# Nanobody variants against a prohead protease

The target is a prohead protease from Eubacteriales, possibly a single domain of it. Its site mixes nonpolar side chains with small polar groups and charged residues across helices, strands and loops. A binder has to cover the nonpolar surface while replacing the hydrogen bonds that buried polar groups would otherwise make with water.

Target sequence: MDIRKLLFKTLNIKPITNLTVDNKVYYLHIPNIPKEGQYVEYEILNEYGEDYGDGREILTTYRIQVDIFSYKAGDKFFELEKEIRKAMLSNGFIKENVFDAYEKETKLYHKAMRFNITL

Starting nanobody sequence: EVQLVESGGGVVQPGGSLRLSCAASGFLFKNYAMYWYRQAAGIERELIASIFISGLTAYVDSVKGRFTISRDNSENTMYLQMNSLRAEDTGLYYCATRLITSSGNIPVWGQGTLVTVSS

Co-folded model of the target and the binder:
Amino acid sequence: MDIRKLLFKTLNIKPITNLTVDNKVYYLHIPNIPKEGQYVEYEILNEYGEDYGDGREILTTYRIQVDIFSYKAGDKFFELEKEIRKAMLSNGFIKENVFDAYEKETKLYHKAMRFNITL
Amino acid sequence: EVQLVESGGGVVQPGGSLRLSCAASGFLFKNYAMYWYRQAAGIERELIASIFISGLTAYVDSVKGRFTISRDNSENTMYLQMNSLRAEDTGLYYCATRLITSSGNIPVWGQGTLVTVSS
């Protein structure tokens, strides 16, 4: 199973992409930062193998971050967070922490959402 | 009320086949990833197969190539086709999901169906 394919198929759904400026989600980095609206990036922060079933299996735990960047922290920003959380949790990802920030140099509101999954 | 009900367990000889079913009710089945777990005597429940919303699947190594997870969203039913069964496949088989509630993400389990592989 390709975790990047699972992530893309989890996030690339109309309830999420319709809230983005170009109707896409991006692995690692958006090629050109838009001048308005909001966008989504996702990445694999870490992966490690674990023994499972008393050493009979080795599974991989992936730690994931999904980032929302928006020029406005309004209703669409919070709706996008809710839709991402719903899609990730419904597809078996486990929620970790969430960080909010405002990036003064780019004037972007930033929400970083962390999840994990063991496959 | 949310229910998962497994069926299809039984006694089979090594090398035999069984098909397990999991009938789901009380939630939007098509909107959630679904799982099979097994529990052998004296050990914790172990995830063995996953089917995601997109139809992507994942298996632990000990069942790859022998077991096939599938779902029928029109019948709210998940299946596990088990081929080339071995004595070590003996155990209680549970279907499971994780539902989104107001208090977070909650695991939901069936009651289990017993599979016995013996000569």
């Amino acid at each position: 199973m390709d975790i990047r394919k699972l992530l893309f198929k989890t996030l690339n759904i109309k309830p999420i992409t319709n809230l983005t400026v170009d109707n896409k989600v991006y692995y690692l980095h958006i090629p050109n930062i838009p001048k308005e609206g909001q966008y989504v990036e996702y990445e694999i922060l870490n992966e490690y193998g674990e023994d499972y079933g008393d050493g009979r299996e080795i599974l991989t735990t992936y730690r994931i971050q999904v980032d929302i960047f928006s020029y406005k922290a309004g209703d669409k920003f919070f709706e996008l967070e809710k839709e991402i959380r719903k899609a990730m949790l419904s597809n078996g990802f486990i929620k970790e922490n969430v960080f909010d920030a405002y990036e003064k140099e780019t004037k972007l509101y930033h929400k970083a959402m962390r999840f994990n999954i063991t496959l | 009320e949310v229910q998962l009900v497994e069926s299809g367990g039984g006694v089979v000889q090594p090398g035999g086949s069984l098909r397990l079913s999991c009938a789901a009710s009380g939630f939007l089945f098509k909107n959630y990833a679904m799982y099979w777990y097994r529990q052998a005597a004296g050990i914790e429940r172990e995830l063995i197969a996953s089917i995601f919303i997109s139809g992507l699947t994942a298996y632990v190594d000990s069942v790859k190539g022998r077991f096939t997870i599938s779902r029928d969203n029109s019948e709210n039913t998940m299946y596990l086709q088990m081929n080339s069964l071995r004595a070590e496949d003996t155990g209680l088989y549970y279907c499971a999901t994780r539902l989104i509630t107001s208090s977070g993400n909650i695991p939901v389990w069936g009651q289990g169906t017993l599979v016995t592989v013996s000569s």

All structures here are models, and all binding effects are predicted from them rather than measured. Numbering is sequential along each chain and follows no antibody scheme. Every replacement is made in the binder, on the best design so far, called the parent sequence.

## 1. A33→D/L56→N

Binder A33, in CDR1, shares a backbone hydrogen bond with target S90 and rests against N91. Binder L56, in CDR2, covers target M1, K5, L6 and K9. With both replacements, the binder is predicted to bind much less strongly.

No reliable pose emerges. Both positions trade nonpolar contact for polar groups, and either could be responsible. The starting design remains the parent sequence.

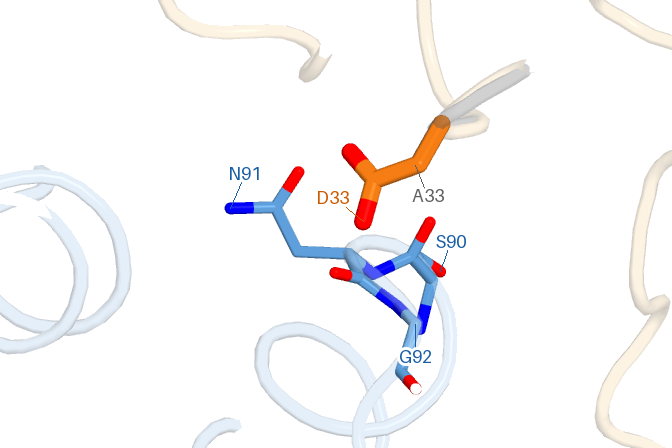
A33→D is overlaid on the parent pose near target S90, N91 and G92, with the old side chain gray, the new one orange and target residues blue. Dashes in these pictures mark polar contacts in a single prediction; the text counts only contacts that most of the models share.

## 2. R98→I

Binder R98, in CDR3, only grazes target L89 and I94. Evaluated for predicted binding, R98→I is strongly unfavorable.

The complex cannot be modelled with confidence, and such slight contacts do not explain the loss.

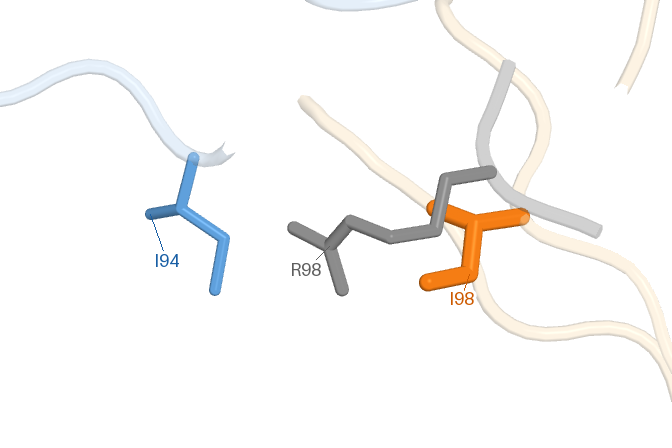
R98→I is shown beside target I94.

## 3. F52→W

Binder F52, in CDR2, sits against a mostly nonpolar patch of target M1, L6, N91, I117 and L119. The prediction flags F52→W for a large affinity loss.

The variant has no dependable pose. The larger indole may not fit the space that the phenyl ring occupies.

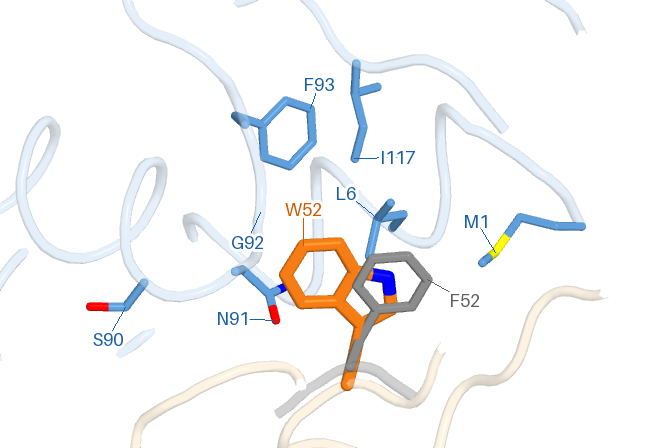
F52→W is overlaid on the parent pose among target M1, L6, N91 and I117.

## 4. N31→D/S54→D

Binder N31, in CDR1, brushes target S90, while binder S54, in CDR2, lies against target K9. The N31→D/S54→D variant is expected to bind far less tightly than the parent sequence.

Its placement is uncertain. A nearby lysine does not guarantee a useful salt bridge, and stripping water from either carboxylate may cost more than it returns.

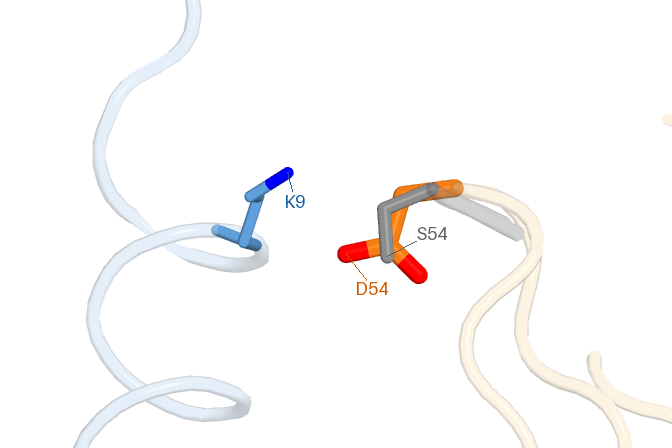
S54→D is shown beside target K9.

## 5. F52→H

Histidine replaces the binder's phenyl ring against target M1, L6, N91, I117 and L119. Edited this way, the binder is predicted to bind much more weakly.

No convincing complex results. Histidine is aromatic but smaller and more polar, so a ring alone appears insufficient for this patch.

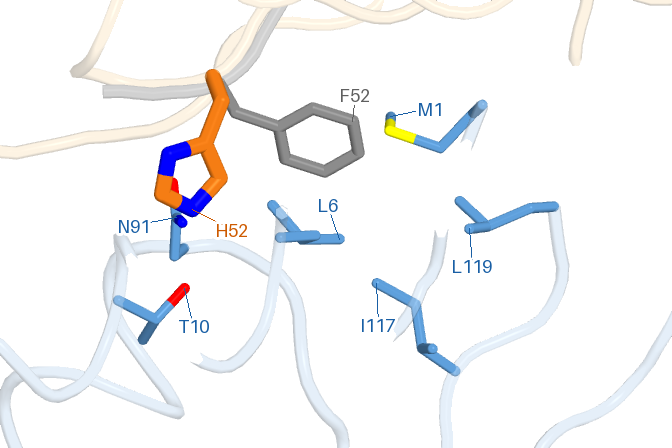
F52→H is overlaid on the parent pose near target M1, L6, N91, I117 and L119.

## 6. A33→D

This variant changes only binder A33, which contacts target S90 and N91. The computed call on A33→D is strongly unfavorable for binding.

The pose is again unresolved. With the two backbones hydrogen-bonded, there is probably little room for a charged side chain. This replacement could account for variant 1 by itself, leaving the effect of L56→N unknown.

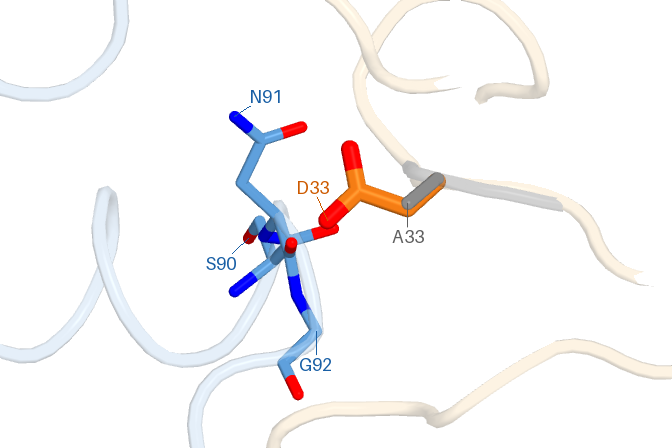
A33→D is overlaid on the parent pose beside target S90, N91 and G92.

## 7. F52→R/N105→F

Binder F52 covers the patch around target M1 and L6, and binder N105, in CDR3, just reaches target L89. The pair is flagged for a large predicted drop in affinity.

New contacts cannot be assigned reliably. A charge on the nonpolar patch is a plausible cause, but neither replacement is isolated.

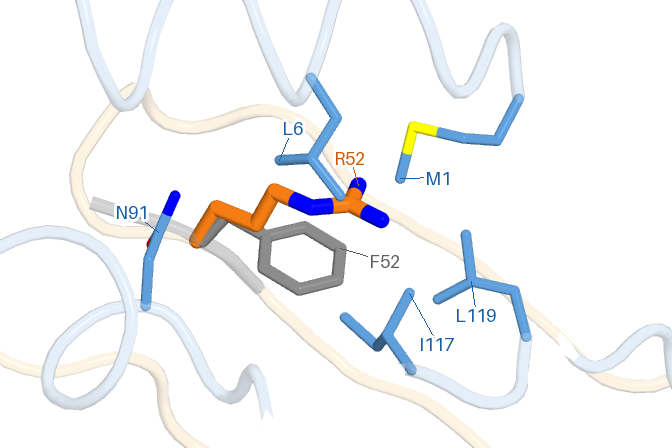
F52→R is overlaid on the parent pose among target M1, L6, N91, I117 and L119.

## 8. I100→N

Binder I100, in CDR3, leans on the target helix at K86, L89 and S90. The I100→N variant is expected to bind much less tightly than the parent sequence.

Modelling gives no trustworthy pose. An amide of roughly similar size probably cannot replace the hydrocarbon contact with target L89 and the aliphatic stem of K86.

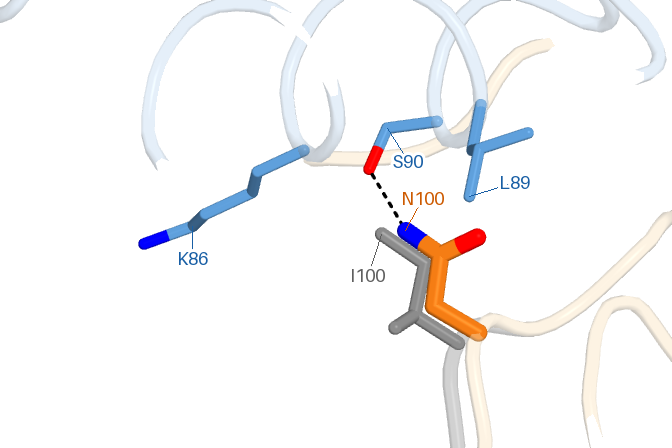
I100→N is shown against target K86, L89 and S90.

## 9. I53→Y/I100→D

Binder I53, in CDR2, touches target S90 and N91, and its backbone hydrogen-bonds to the latter. Binder I100 meets target K86, L89 and S90. With both replaced, predicted binding is far weaker.

The binding geometry is uncertain. Variant 8 makes the loss of nonpolar contact at binder position 100 a likely cause, though this pair cannot separate the two effects.

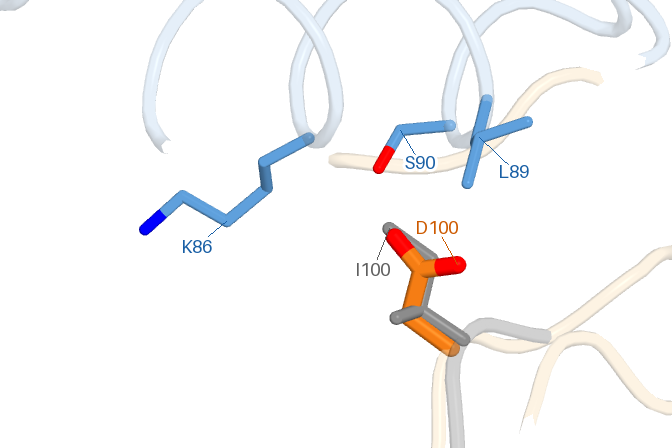
I100→D is overlaid on the parent pose near target K86, L89 and S90.

## 10. Y32→N/I100→D

Binder Y32, in CDR1, rests on target S90, and binder I100 spans target K86, L89 and S90. Assessed for predicted binding, the pair is strongly unfavorable.

No credible pose is found. Both replacements remove packing surface from the same helix, and any attraction between aspartate and target K86 seems unable to compensate.

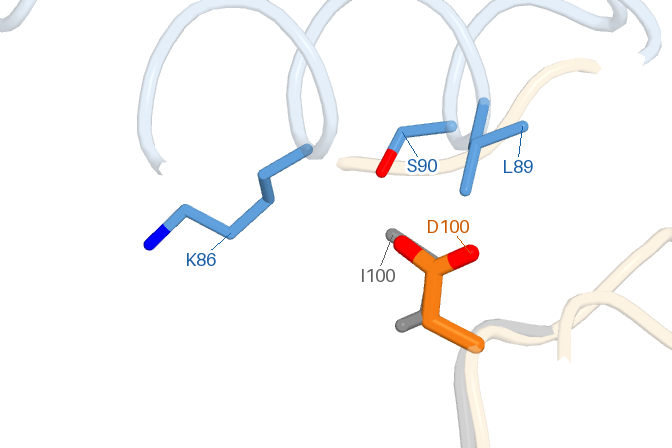
I100→D is laid onto the parent pose beside target K86, L89 and S90.

## 11. F52→M

Methionine takes the place of binder F52 against target M1, L6, N91, I117 and L119. The flag on F52→M is a large computed affinity loss.

The interface is not confidently defined. Methionine is nonpolar but flexible, which suggests that phenylalanine's flat, rigid shape matters too. The parent sequence is still the starting design.

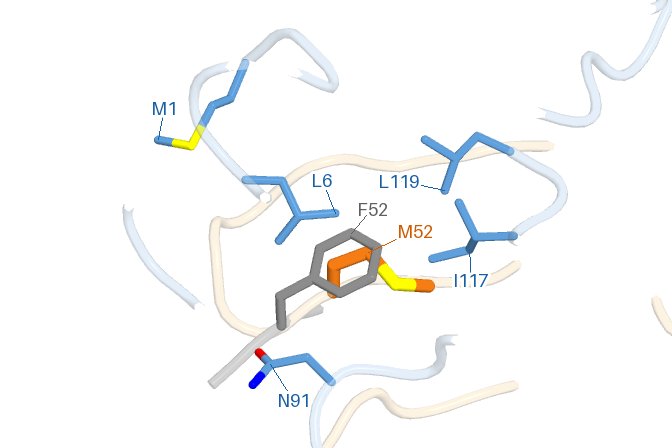
F52→M is shown among target M1, L6, N91, I117 and L119.

## 12. Y32→W

Binder Y32 lies against target S90. The Y32→W variant is predicted to bind far more tightly than the parent sequence, and takes over that role.

Binder W32 still contacts target S90, while binder I100 loses its contact with that serine. The broader ring may cover the helix better, but the contacts alone do not explain so large a gain.

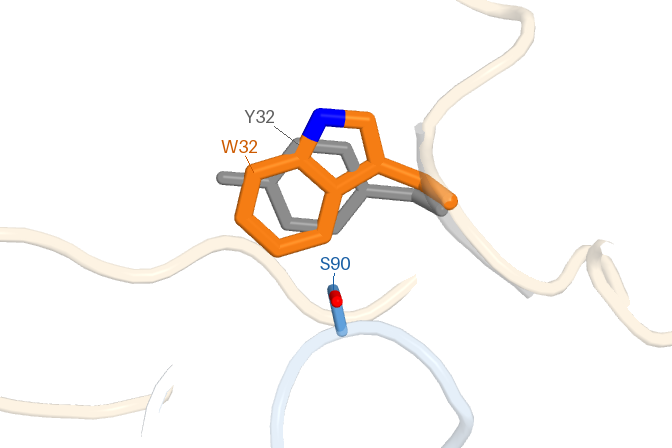
Y32→W is shown beside target S90.

## 13. N105→T

In the new parent sequence, binder N105 sits against target L89. With N105→T, the binder is predicted to bind about as strongly.

Threonine keeps the same contact and apparently adds little. The replacement is not carried forward here.

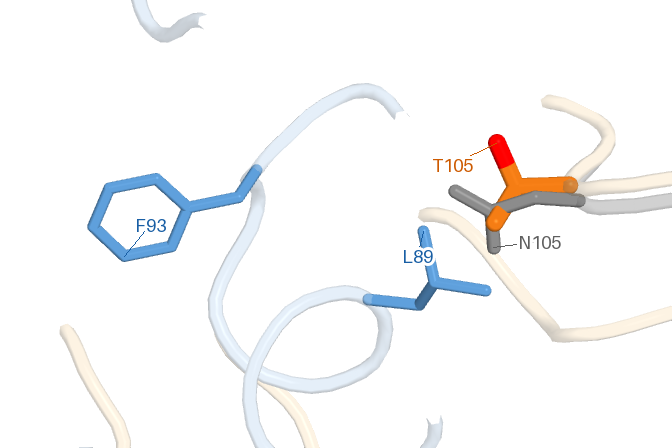
N105→T is shown near target L89 and F93.

## 14. W32→N/F52→M

Binder W32 touches target S90, and binder F52 now contacts target M1, L6, N91 and L119. The computed verdict on this pair is strongly unfavorable for binding.

No reliable complex emerges with both rings gone. F52→M fares poorly alone in variant 11, so the contribution of W32→N is unclear.

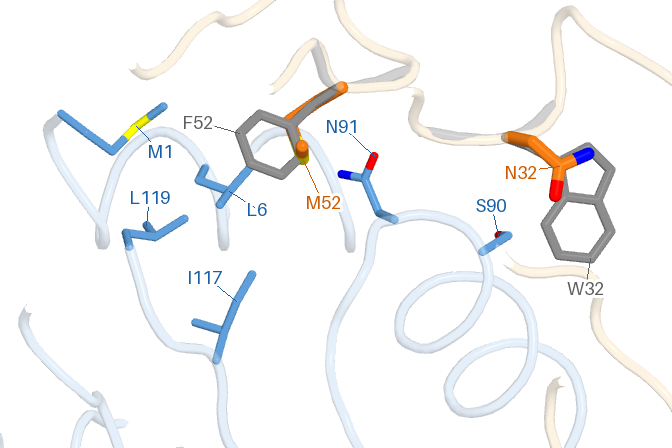
W32→N/F52→M is overlaid on the parent pose near target M1, L6, S90, N91, I117 and L119.

## 15. I100→V

Binder I100 contacts target K86 and L89 in the parent sequence. I100→V is flagged for a large predicted affinity loss.

Valine retains target L89 but no longer reaches K86, and binder N105 also loses its packing against target L89. Since valine is nonpolar and only one carbon smaller, reach appears to matter along with hydrophobicity. Isoleucine stays.

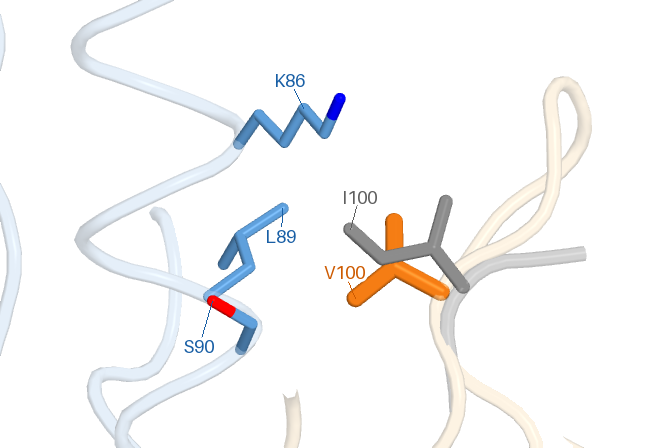
I100→V is shown against target K86, L89 and S90.

## 16. W32→Y/I53→Y

Binder W32 rests on target S90. Binder I53 touches target S90 and N91, with a backbone hydrogen bond to N91. The W32→Y/I53→Y variant is expected to bind more tightly than the parent sequence, and both replacements are carried forward.

Binder Y53 gives up target S90, keeps both interactions with N91, and extends to target T10, packing against it and hydrogen-bonding to its backbone. Target S90 contacts binder Y32, regains binder I100 and gains a backbone hydrogen bond with binder N31. Binder N105 loosens from target L89.

Because position 32 reverts to tyrosine, this design differs from the start only by I53→Y. That replacement therefore accounts for the gain over the start, plausibly by reaching target T10, which also points to I100→D as the problem in variant 9. Binder W32 and Y53 are untested together.

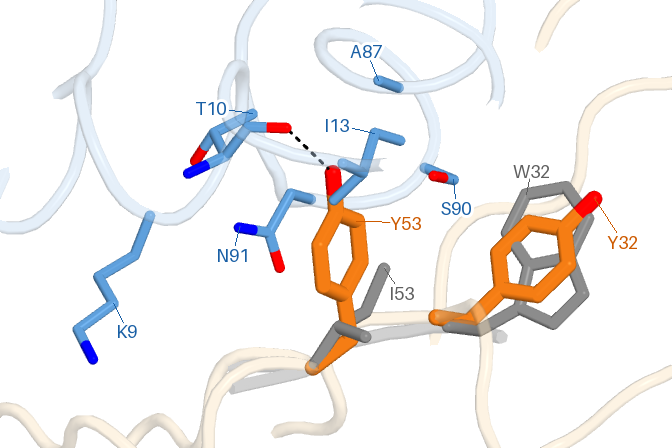
W32→Y/I53→Y is shown with target K9, T10, I13, A87, S90 and N91.

## 17. N105→T

Binder N105 now makes only glancing contact with target L89. With N105→T on this background, the binder is predicted to bind more strongly, and the replacement is kept.

Binder T105 settles against target L89, perhaps through its methyl group. The difference from variant 13 may be that asparagine already makes the contact there, whereas here threonine restores it.

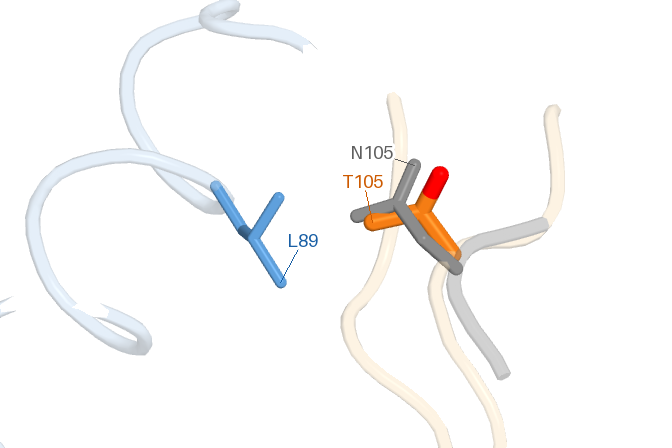
N105→T is shown beside target L89.

## What the predictions favor

The best design overall is variant 17, which carries I53→Y/N105→T relative to the start and is predicted to bind far more strongly than it.

Final sequence: EVQLVESGGGVVQPGGSLRLSCAASGFLFKNYAMYWYRQAAGIERELIASIFYSGLTAYVDSVKGRFTISRDNSENTMYLQMNSLRAEDTGLYYCATRLITSSGTIPVWGQGTLVTVSS

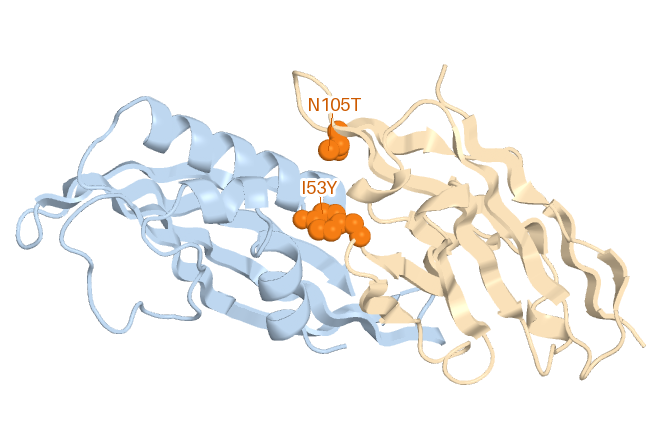
The whole final complex shows the target in pale blue and the binder in pale orange, with the I53→Y/N105→T side chains as orange spheres.

The predictions favor closely fitted coverage of two target helices and the adjoining nonpolar patch. At binder position 52, phenylalanine outperforms larger, more polar and more flexible alternatives. Position 100 favors isoleucine, which is nonpolar and long enough to span target K86 and L89. Tyrosine at binder position 53 links target T10 and N91, and alanine at position 33 suits the close backbone approach to target S90. Binder position 32 is aromatic in every leading design, with tryptophan preferred when position 53 is isoleucine. Threonine at position 105 appears to help where contact with target L89 is otherwise slight.

The binder's framework also takes part, although no variant tests it. Binder E46 forms a salt bridge with target R56, binder L47 meets target Y52, and binder V60, D61 and S62 engage target E57.

The predictions disfavor shortening binder I100 or making it polar, and every variant that adds an aspartate fares poorly, even near a target lysine. They also favor keeping binder R98 over isoleucine, a reminder that a residue with little direct contact is not necessarily free to change.